The binder covered a patch on a flavin reductase from Micromonospora krabiensis, where an N-terminal loop lies beside a helix with exposed hydrophobic side chains and the proline-rich loop that follows it. The binder was a 122-residue nanobody, numbered sequentially along its chain. All structures and binding outcomes here were computed predictions, and none was measured.

Target sequence: MVGPVPHTAQRPIWLCRECQEPWPCEPARLELQMQFRNGKASLAAYMAGYLTDAIGDMIKLLPDPNPAPDSQALFDRFIAWTNPSLHPDGGDR

Starting nanobody: QVQLVESGGGVVQAGGSLRLSCAASGSTSSIVRMAWYRQAPGNVRRLVAAIIVKDGSINYEDSVRGRFTISRDNAENTVSLQMNSLKPEDTAIYYCNVVYFDASTRGFAPSWGQGTQVTVSS

Predicted starting complex, target first:
Amino acid sequence: MVGPVPHTAQRPIWLCRECQEPWPCEPARLELQMQFRNGKASLAAYMAGYLTDAIGDMIKLLPDPNPAPDSQALFDRFIAWTNPSLHPDGGDR
Amino acid sequence: QVQLVESGGGVVQAGGSLRLSCAASGSTSSIVRMAWYRQAPGNVRRLVAAIIVKDGSINYEDSVRGRFTISRDNAENTVSLQMNSLKPEDTAIYYCNVVYFDASTRGFAPSWGQGTQVTVSS
Repeated sequence: MVGPVPHTAQRPIWLCRECQEPWPCEPARLELQMQFRNGKASLAAYMAGYLTDAIGDMIKLLPDPNPAPDSQALFDRFIAWTNPSLHPDGGDR
Repeated sequence: QVQLVESGGGVVQAGGSLRLSCAASGSTSSIVRMAWYRQAPGNVRRLVAAIIVKDGSINYEDSVRGRFTISRDNAENTVSLQMNSLKPEDTAIYYCNVVYFDASTRGFAPSWGQGTQVTVSS
């Protein structure tokens, strides 16, 4: 009943409900990594669905003509952190 | 950059009303959402009410729905919170918040007021 507020996204602005950092914030990433730790479902694919929703929400909020989304920044924010095994030396700087 | 100035807090008896006001200045054309948050002692800051600038859509926390009304004055970049039927549980520091588009990150970022105390005595 009384417990910590989950680190979930506030749509359509996609800031964390709890800490107001861009979602997924660090605690949200950790929780998602725990949920997917058994490897039975792709966390990257799961997060791609949220990225799609976030792009759509951003387009709806911004005036016309919309600023182009920063595709690399959005990929880094939603996707890149899900696959640390893409960096096998772990020493990527 | 967006600066926020809050007003309207104070002490009121249960069942009473207060109206909070927040004026935004600076790069106000980049604001996409205006909101009020509150923080009671020992708790985290939580959303109370929000309004989306582009379409005027409004969200309320369930516990304030029907008692609080958020409104926005386009001409003055001012957001207000009319708080009716106040309860001791509404006692908190109330923070004005905006979300704006930050051109340098090409993403949304918050700006916060300093907060105003609302105290509801029983």

At the start, CDR1 and the framework met the target's N-terminal loop, CDR2 reached the helix end around Leu61, and CDR3 spanned both regions. Each round made replacements in the parent, the best design up to that point.

## Round 1: A103S

The binder's Ala103, in CDR3, had no steady contact with the target. Under A103S, predicted affinity did not move appreciably, and the parent was kept. Serine found no partner either. Salt bridges appeared elsewhere, to the target's Glu18 and Asp70, without evident benefit.

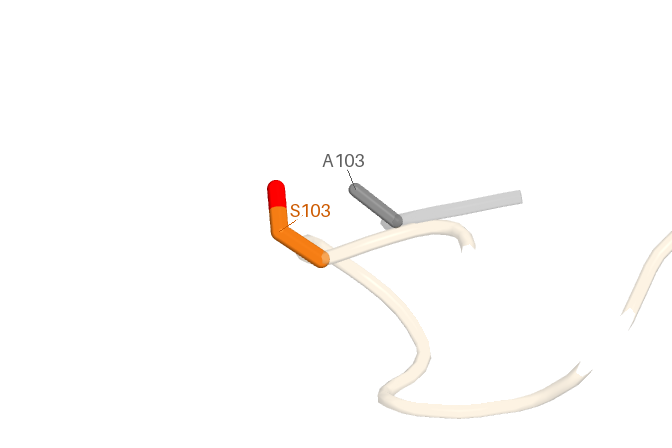
A103S, with no target residue near enough to draw; close-ups show old side chains in gray, new ones in orange and target residues in blue. The close-ups each come from a single predicted structure, whose polar contacts are dashed; the text counts only contacts that most of the models share.

## Round 2: I52W

The binder's Ile52, in CDR2, rested against the target's Pro12 and Leu61. With I52W, the prediction was looser binding, and the replacement was dropped. Tryptophan kept both contacts and reached the target's Ile13, but the binder's Arg33 lost Ile13 and its hydrogen bond to Gln10. The large ring probably crowded out its neighbor.

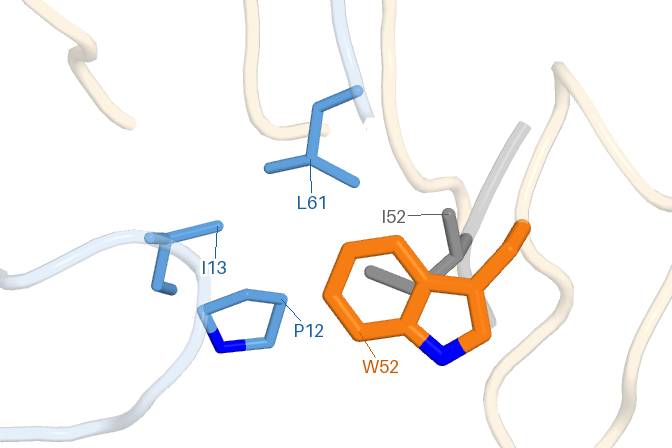
I52W beside the target's Pro12, Ile13 and Leu61.

## Round 3: R33D/K54H/F108W

The binder's Arg33 (CDR1) hydrogen-bonded to Gln10 and touched Ile13. Its Lys54 (CDR2) bonded to the backbone of Lys60 and Leu62, and its Phe108 (CDR3) lay against Ile13, Met58 and Leu61.

In the R33D/K54H/F108W variant, the modelled hold on the target was weaker, so the parent stayed. Asp33 and His54 kept nonpolar contacts but made none of those hydrogen bonds, while Trp108 exchanged Ile13 for Leu62. The shorter side chains may have fallen short of their partners, though no single replacement could be blamed.

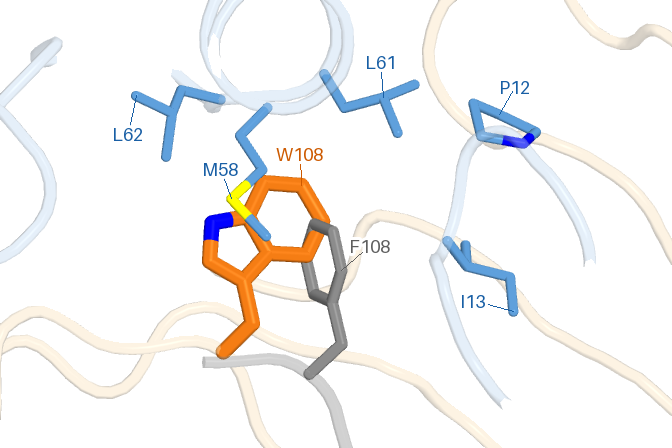
F108W among the target's Pro12, Ile13, Met58, Leu61 and Leu62.

## Round 4: F108V/P110I

In CDR3, Phe108 covered the target's Ile13, Met58 and Leu61, and Pro110 sat on Leu15. Once the binder acquired F108V/P110I, the complex was predicted to be less stable, and the pair was discarded. Ile110 still touched Leu15, but Val108 reached only Met58. Valine was probably too small for this hydrophobic patch, and losing proline may also have loosened the loop.

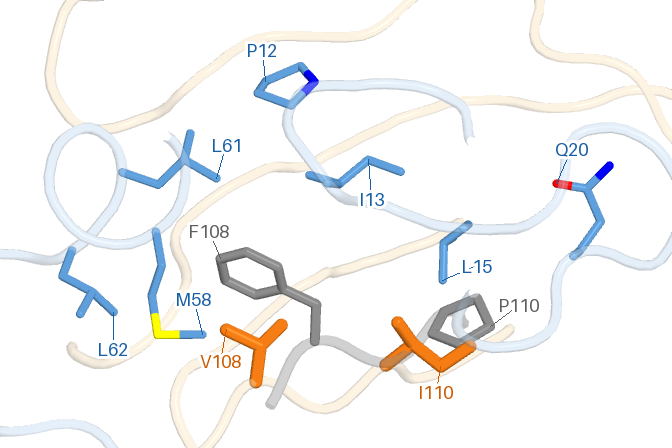
F108V/P110I near the target's Ile13, Leu15, Met58 and Leu61.

## Round 5: K54W/F108I

The binder's Lys54 bonded to the backbone at the target's helix end and touched Leu61, which Phe108 also contacted. K54W/F108I likely made a far looser binder than the parent, and was rejected. No reliable pose emerged, so contacts could not explain the result. Losing a flexible hydrogen-bond donor along with the ring at 108 was a plausible cause.

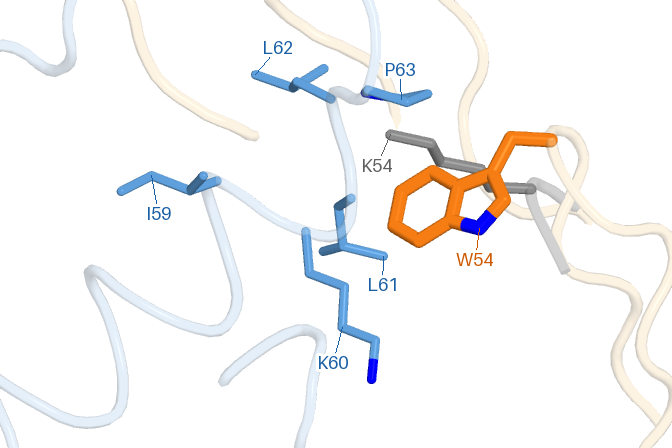
K54W beside the target's Ile59 through Pro63.

## Round 6: V32N/I52P

The binder's Val32, in CDR1, grazed the target's Ile13, Leu61 and Leu62, while Ile52 lay on Pro12 and Leu61. Under V32N/I52P, predicted affinity fell steeply, and the parent remained. The binder could not be placed with confidence. Asparagine may have suited the nonpolar surroundings poorly, or proline may have distorted CDR2.

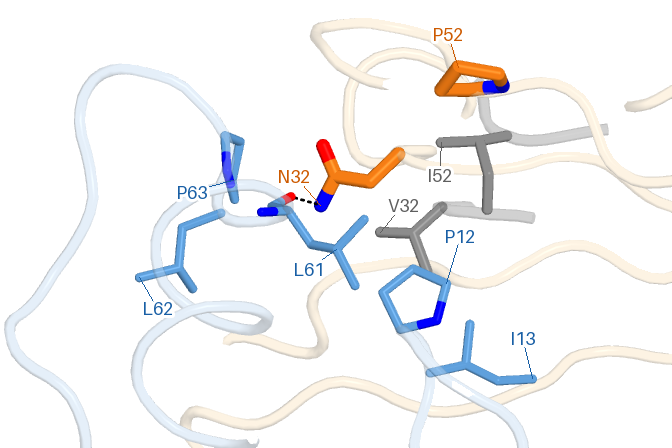
V32N/I52P near the target's Pro12, Ile13, Leu61 and Leu62.

## Round 7: D102S/G107D/A109K

The binder's Asp102, Gly107 and Ala109, all in CDR3, had no lasting target contacts. With D102S/G107D/A109K, the prediction was tighter binding, and this variant became the parent.

Asp107 formed a salt bridge with the target's Arg77, and the binder's Phe101 gained Met58 and Pro69. Ser102 and Lys109 found no steady partners. The new charge pair at the edge of the hydrophobic patch was the likeliest explanation, although the replacements were not separated.

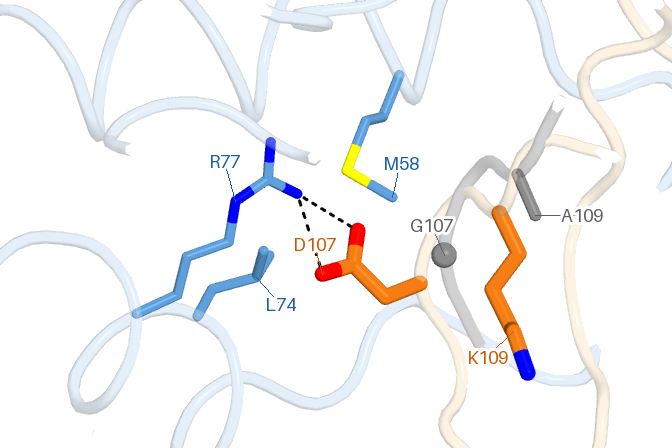
G107D/A109K with the target's Met58, Leu74 and Arg77.

## Round 8: R33H/K54R

The binder's Arg33 still contacted Gln10 and Ile13, and its Lys54 bonded to the backbone of Lys60 and Leu62. In the R33H/K54R variant, the computed hold was stronger, and both replacements were carried forward.

His33 kept Ile13 but gave up Gln10, while Arg54 added a hydrogen bond to the backbone of Ile59. Arginine's broad, charged tip suits the free carbonyls at a helix end, which may explain the gain, though His33 could have contributed.

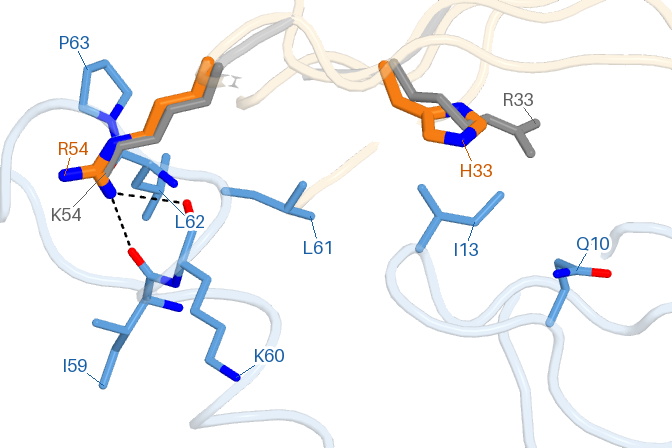
R33H/K54R with the target's Gln10, Ile13 and Ile59 through Pro63.

## Round 9: F101S/F108Q

In CDR3, Phe101 lay against the target's Leu62, Pro67 and Pro69, and Phe108 now covered Met58, Leu61 and Leu62. With F101S/F108Q in the binder, the modelled complex was much less stable, and the parent was retained.

The pose shifted, with Ser101 only brushing Leu62 and Gln108 hydrogen-bonding to Arg77. New polar contacts apparently could not make up for removing both rings from the hydrophobic center.

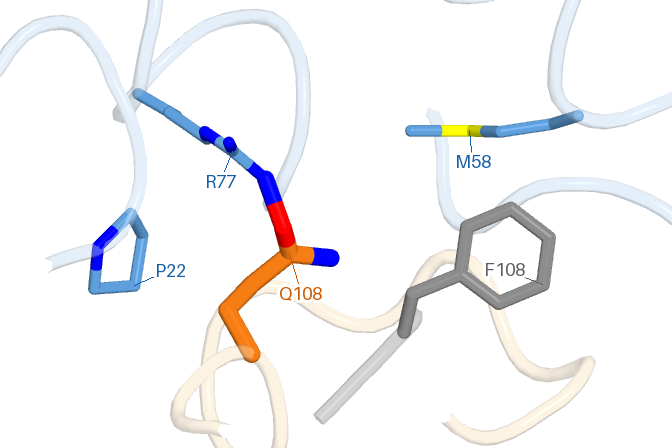
F108Q with the target's Pro22, Met58 and Arg77, the old binder overlaid on the new pose.

## Round 10: R106G

The binder's Arg106, in CDR3, lay along the target's Pro67, Pro69 and Asp70. It hydrogen-bonded to the backbone of Ala68 and Pro69, and paired main chain to main chain with Asp70. R106G likely made a tighter binder, and it became the parent.

Only the main-chain bond to Asp70 survived, so the contacts did not explain the gain. Glycine may have let the loop turn with less strain, or avoided the cost of immobilizing a long side chain.

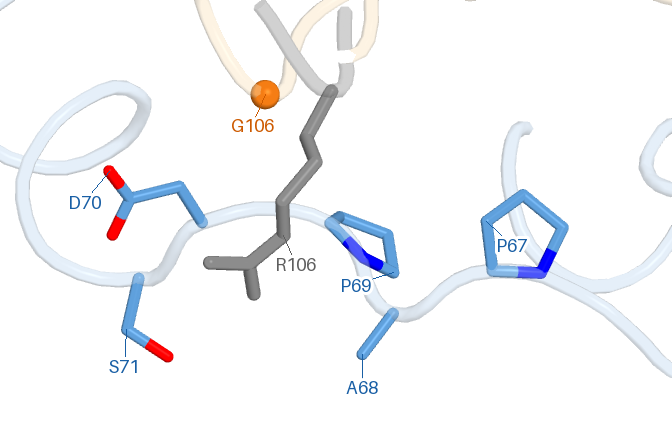
R106G beside the target's Pro67 through Ser71.

## Round 11: N97M/T105Y

At the base of CDR3, Asn97 grazed the target's Leu15, while Thr105 farther along skimmed Asp70 and Ala73. Under N97M/T105Y, predicted affinity stayed about level, and neither replacement was adopted. Met97 settled against Leu15, and Tyr105 only brushed Ala73. Extra bulk at these peripheral positions seemed to add little.

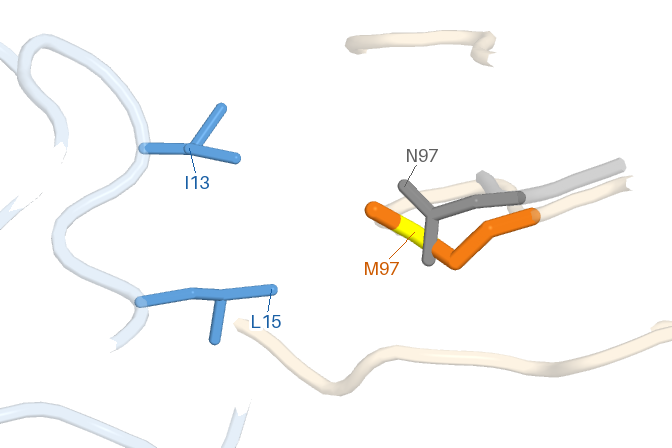
N97M near the target's Ile13 and Leu15.

## Round 12: F101R

The binder's Phe101 bridged the target's Leu62, Pro67 and Pro69. With F101R, the prediction was much looser binding, and the parent stood.

Arginine kept Leu62 and bonded to the backbone of Ala68, but lost both prolines. The binder's Gly106 also lost its bond to Asp70. This lone replacement suggested that a flat ring against the prolines mattered more than an added hydrogen bond, perhaps because it also positioned CDR3.

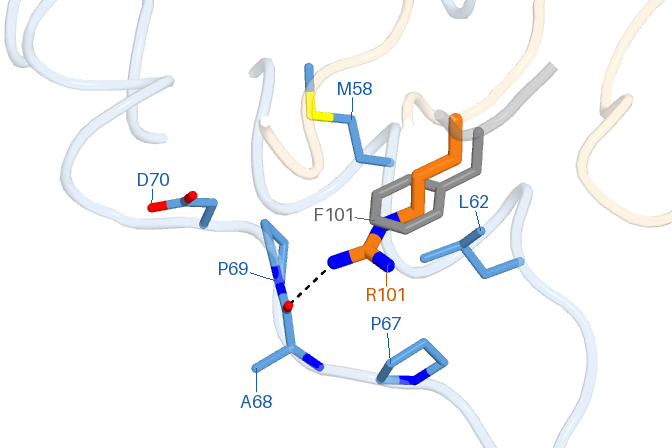
F101R with the target's Met58, Leu62 and Pro67 through Asp70.

## Round 13: R54K/G106R/F108W

The binder's Arg54 now bonded to the backbone of Ile59 and Leu62 and formed a salt bridge with Asp64. Gly106 paired with Asp70, and Phe108 covered Met58, Leu61 and Leu62. In the R54K/G106R/F108W variant, the predicted hold was far weaker, and the set was dropped.

Lys54 lost Ile59, but Arg106 added a salt bridge to Asp70 and Trp108 kept the ring's partners. The contacts hardly explained so large a decline, though its direction fit the reversal of two previously adopted replacements.

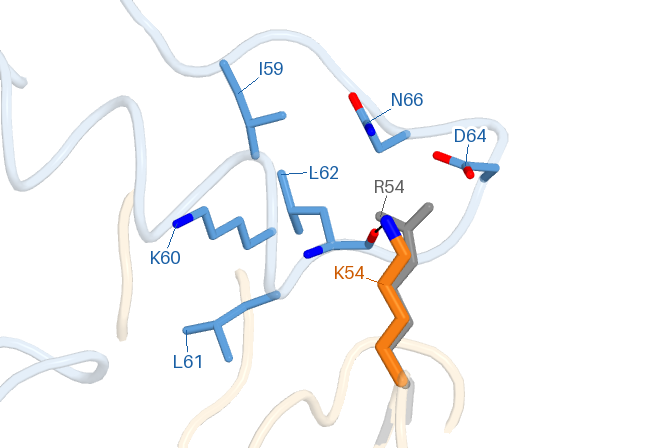
R54K with the target's Ile59 through Leu62, Asp64 and Asn66.

## Round 14: F101T/F108Y/P110L

The binder's Phe101 and Phe108 shared the target's Leu62 and spread over the nearby prolines and helix, while Pro110 touched Leu15. Once the binder acquired F101T/F108Y/P110L, the computed complex was far less stable, and the parent was kept.

Leu110 retained Leu15, but Thr101 scarcely reached Leu62. Tyr108 touched Met58 and bonded to its backbone, losing Leu61 and Leu62. The binder's links to Asp70 and Arg77 also vanished, suggesting that they depended on the hydrophobic packing.

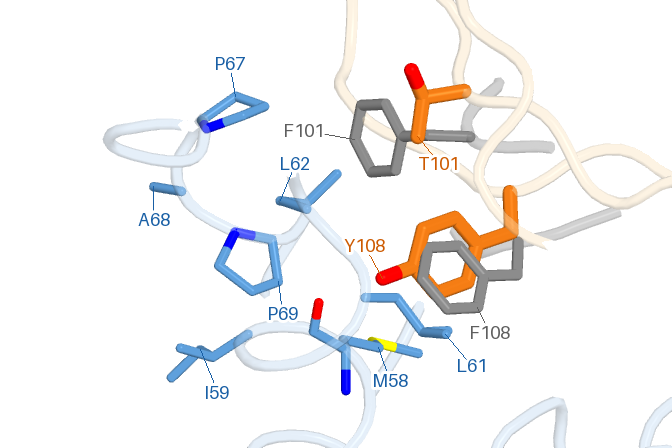
F101T/F108Y near the target's Met58, Leu61, Leu62, Pro67 and Pro69.

## Round 15: D107S/P110M

The binder's Asp107 paired with the target's Arg77, and Pro110 rested on Leu15. D107S/P110M likely made a much looser binder, and was not kept. Met110 held Leu15 and added Gln20, but Ser107 had no steady partner and Gly106 lost Asp70. The missing charge was a probable cause, though the proline may also have mattered.

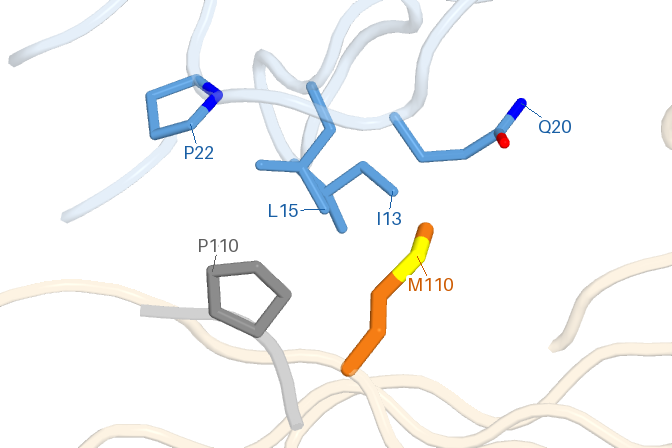
P110M with the target's Ile13, Leu15, Gln20 and Pro22.

## Round 16: D107Y

Here the binder's Asp107, salt-bridged to the target's Arg77, was replaced alone. Under D107Y, predicted affinity dropped sharply, and the parent remained. Tyrosine lay against Arg77 without a salt bridge, and Gly106 again lost Asp70. As with serine, a neutral side chain apparently could not anchor this stretch of CDR3.

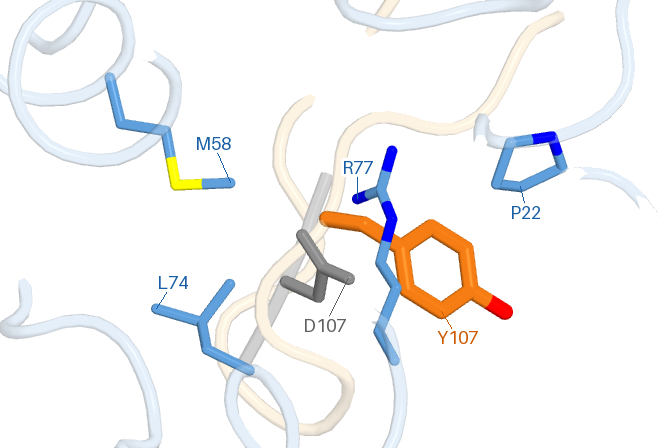
D107Y with the target's Pro22, Met58, Leu74 and Arg77.

## What the target wanted

The best design was the round 10 variant, carrying R33H/K54R/D102S/R106G/G107D/A109K. It was predicted to bind far better than the starting nanobody, with a confidently modelled interface.

Final nanobody: QVQLVESGGGVVQAGGSLRLSCAASGSTSSIVHMAWYRQAPGNVRRLVAAIIVRDGSINYEDSVRGRFTISRDNAENTVSLQMNSLKPEDTAIYYCNVVYFSASTGDFKPSWGQGTQVTVSS

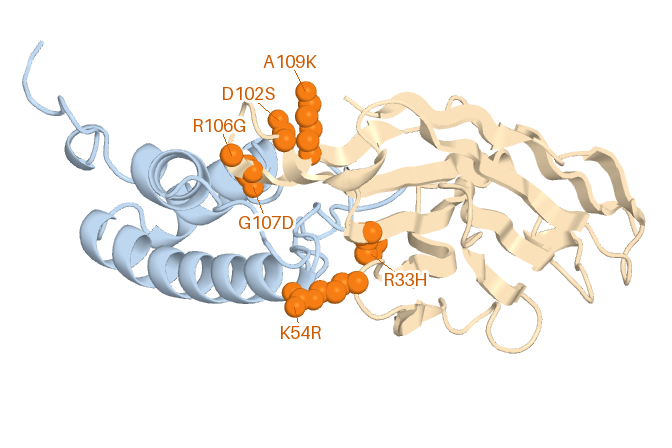
The final complex, with the target in pale blue, the binder in pale orange and side chains that differ from the start as orange spheres.

The predictions favored a hydrophobic center formed by the binder's Phe101, on Leu62, Pro67 and Pro69, and Phe108, on Met58, Leu61 and Leu62. Every variant that altered either ring fared worse, although only position 101 was tested alone.

Around that center, they favored aspartate at 107 facing Arg77, glycine at 106 with its main chain bonded to Asp70, and arginine at 54 engaging the helix end and Asp64. The binder's Val32 and Ile52 supported the interface at Leu61, as did His33 and Val99 at Ile13, Pro110 at Leu15, and framework residues Tyr37, Arg45 and Trp112 at Gln20.

The predictions argued against small or polar substitutes for the phenylalanines, tryptophan at 52, arginine at 106 and neutral residues at 107. Added contacts alone were a poor guide to predicted binding, especially when they came at the expense of the central packing or its polar anchors.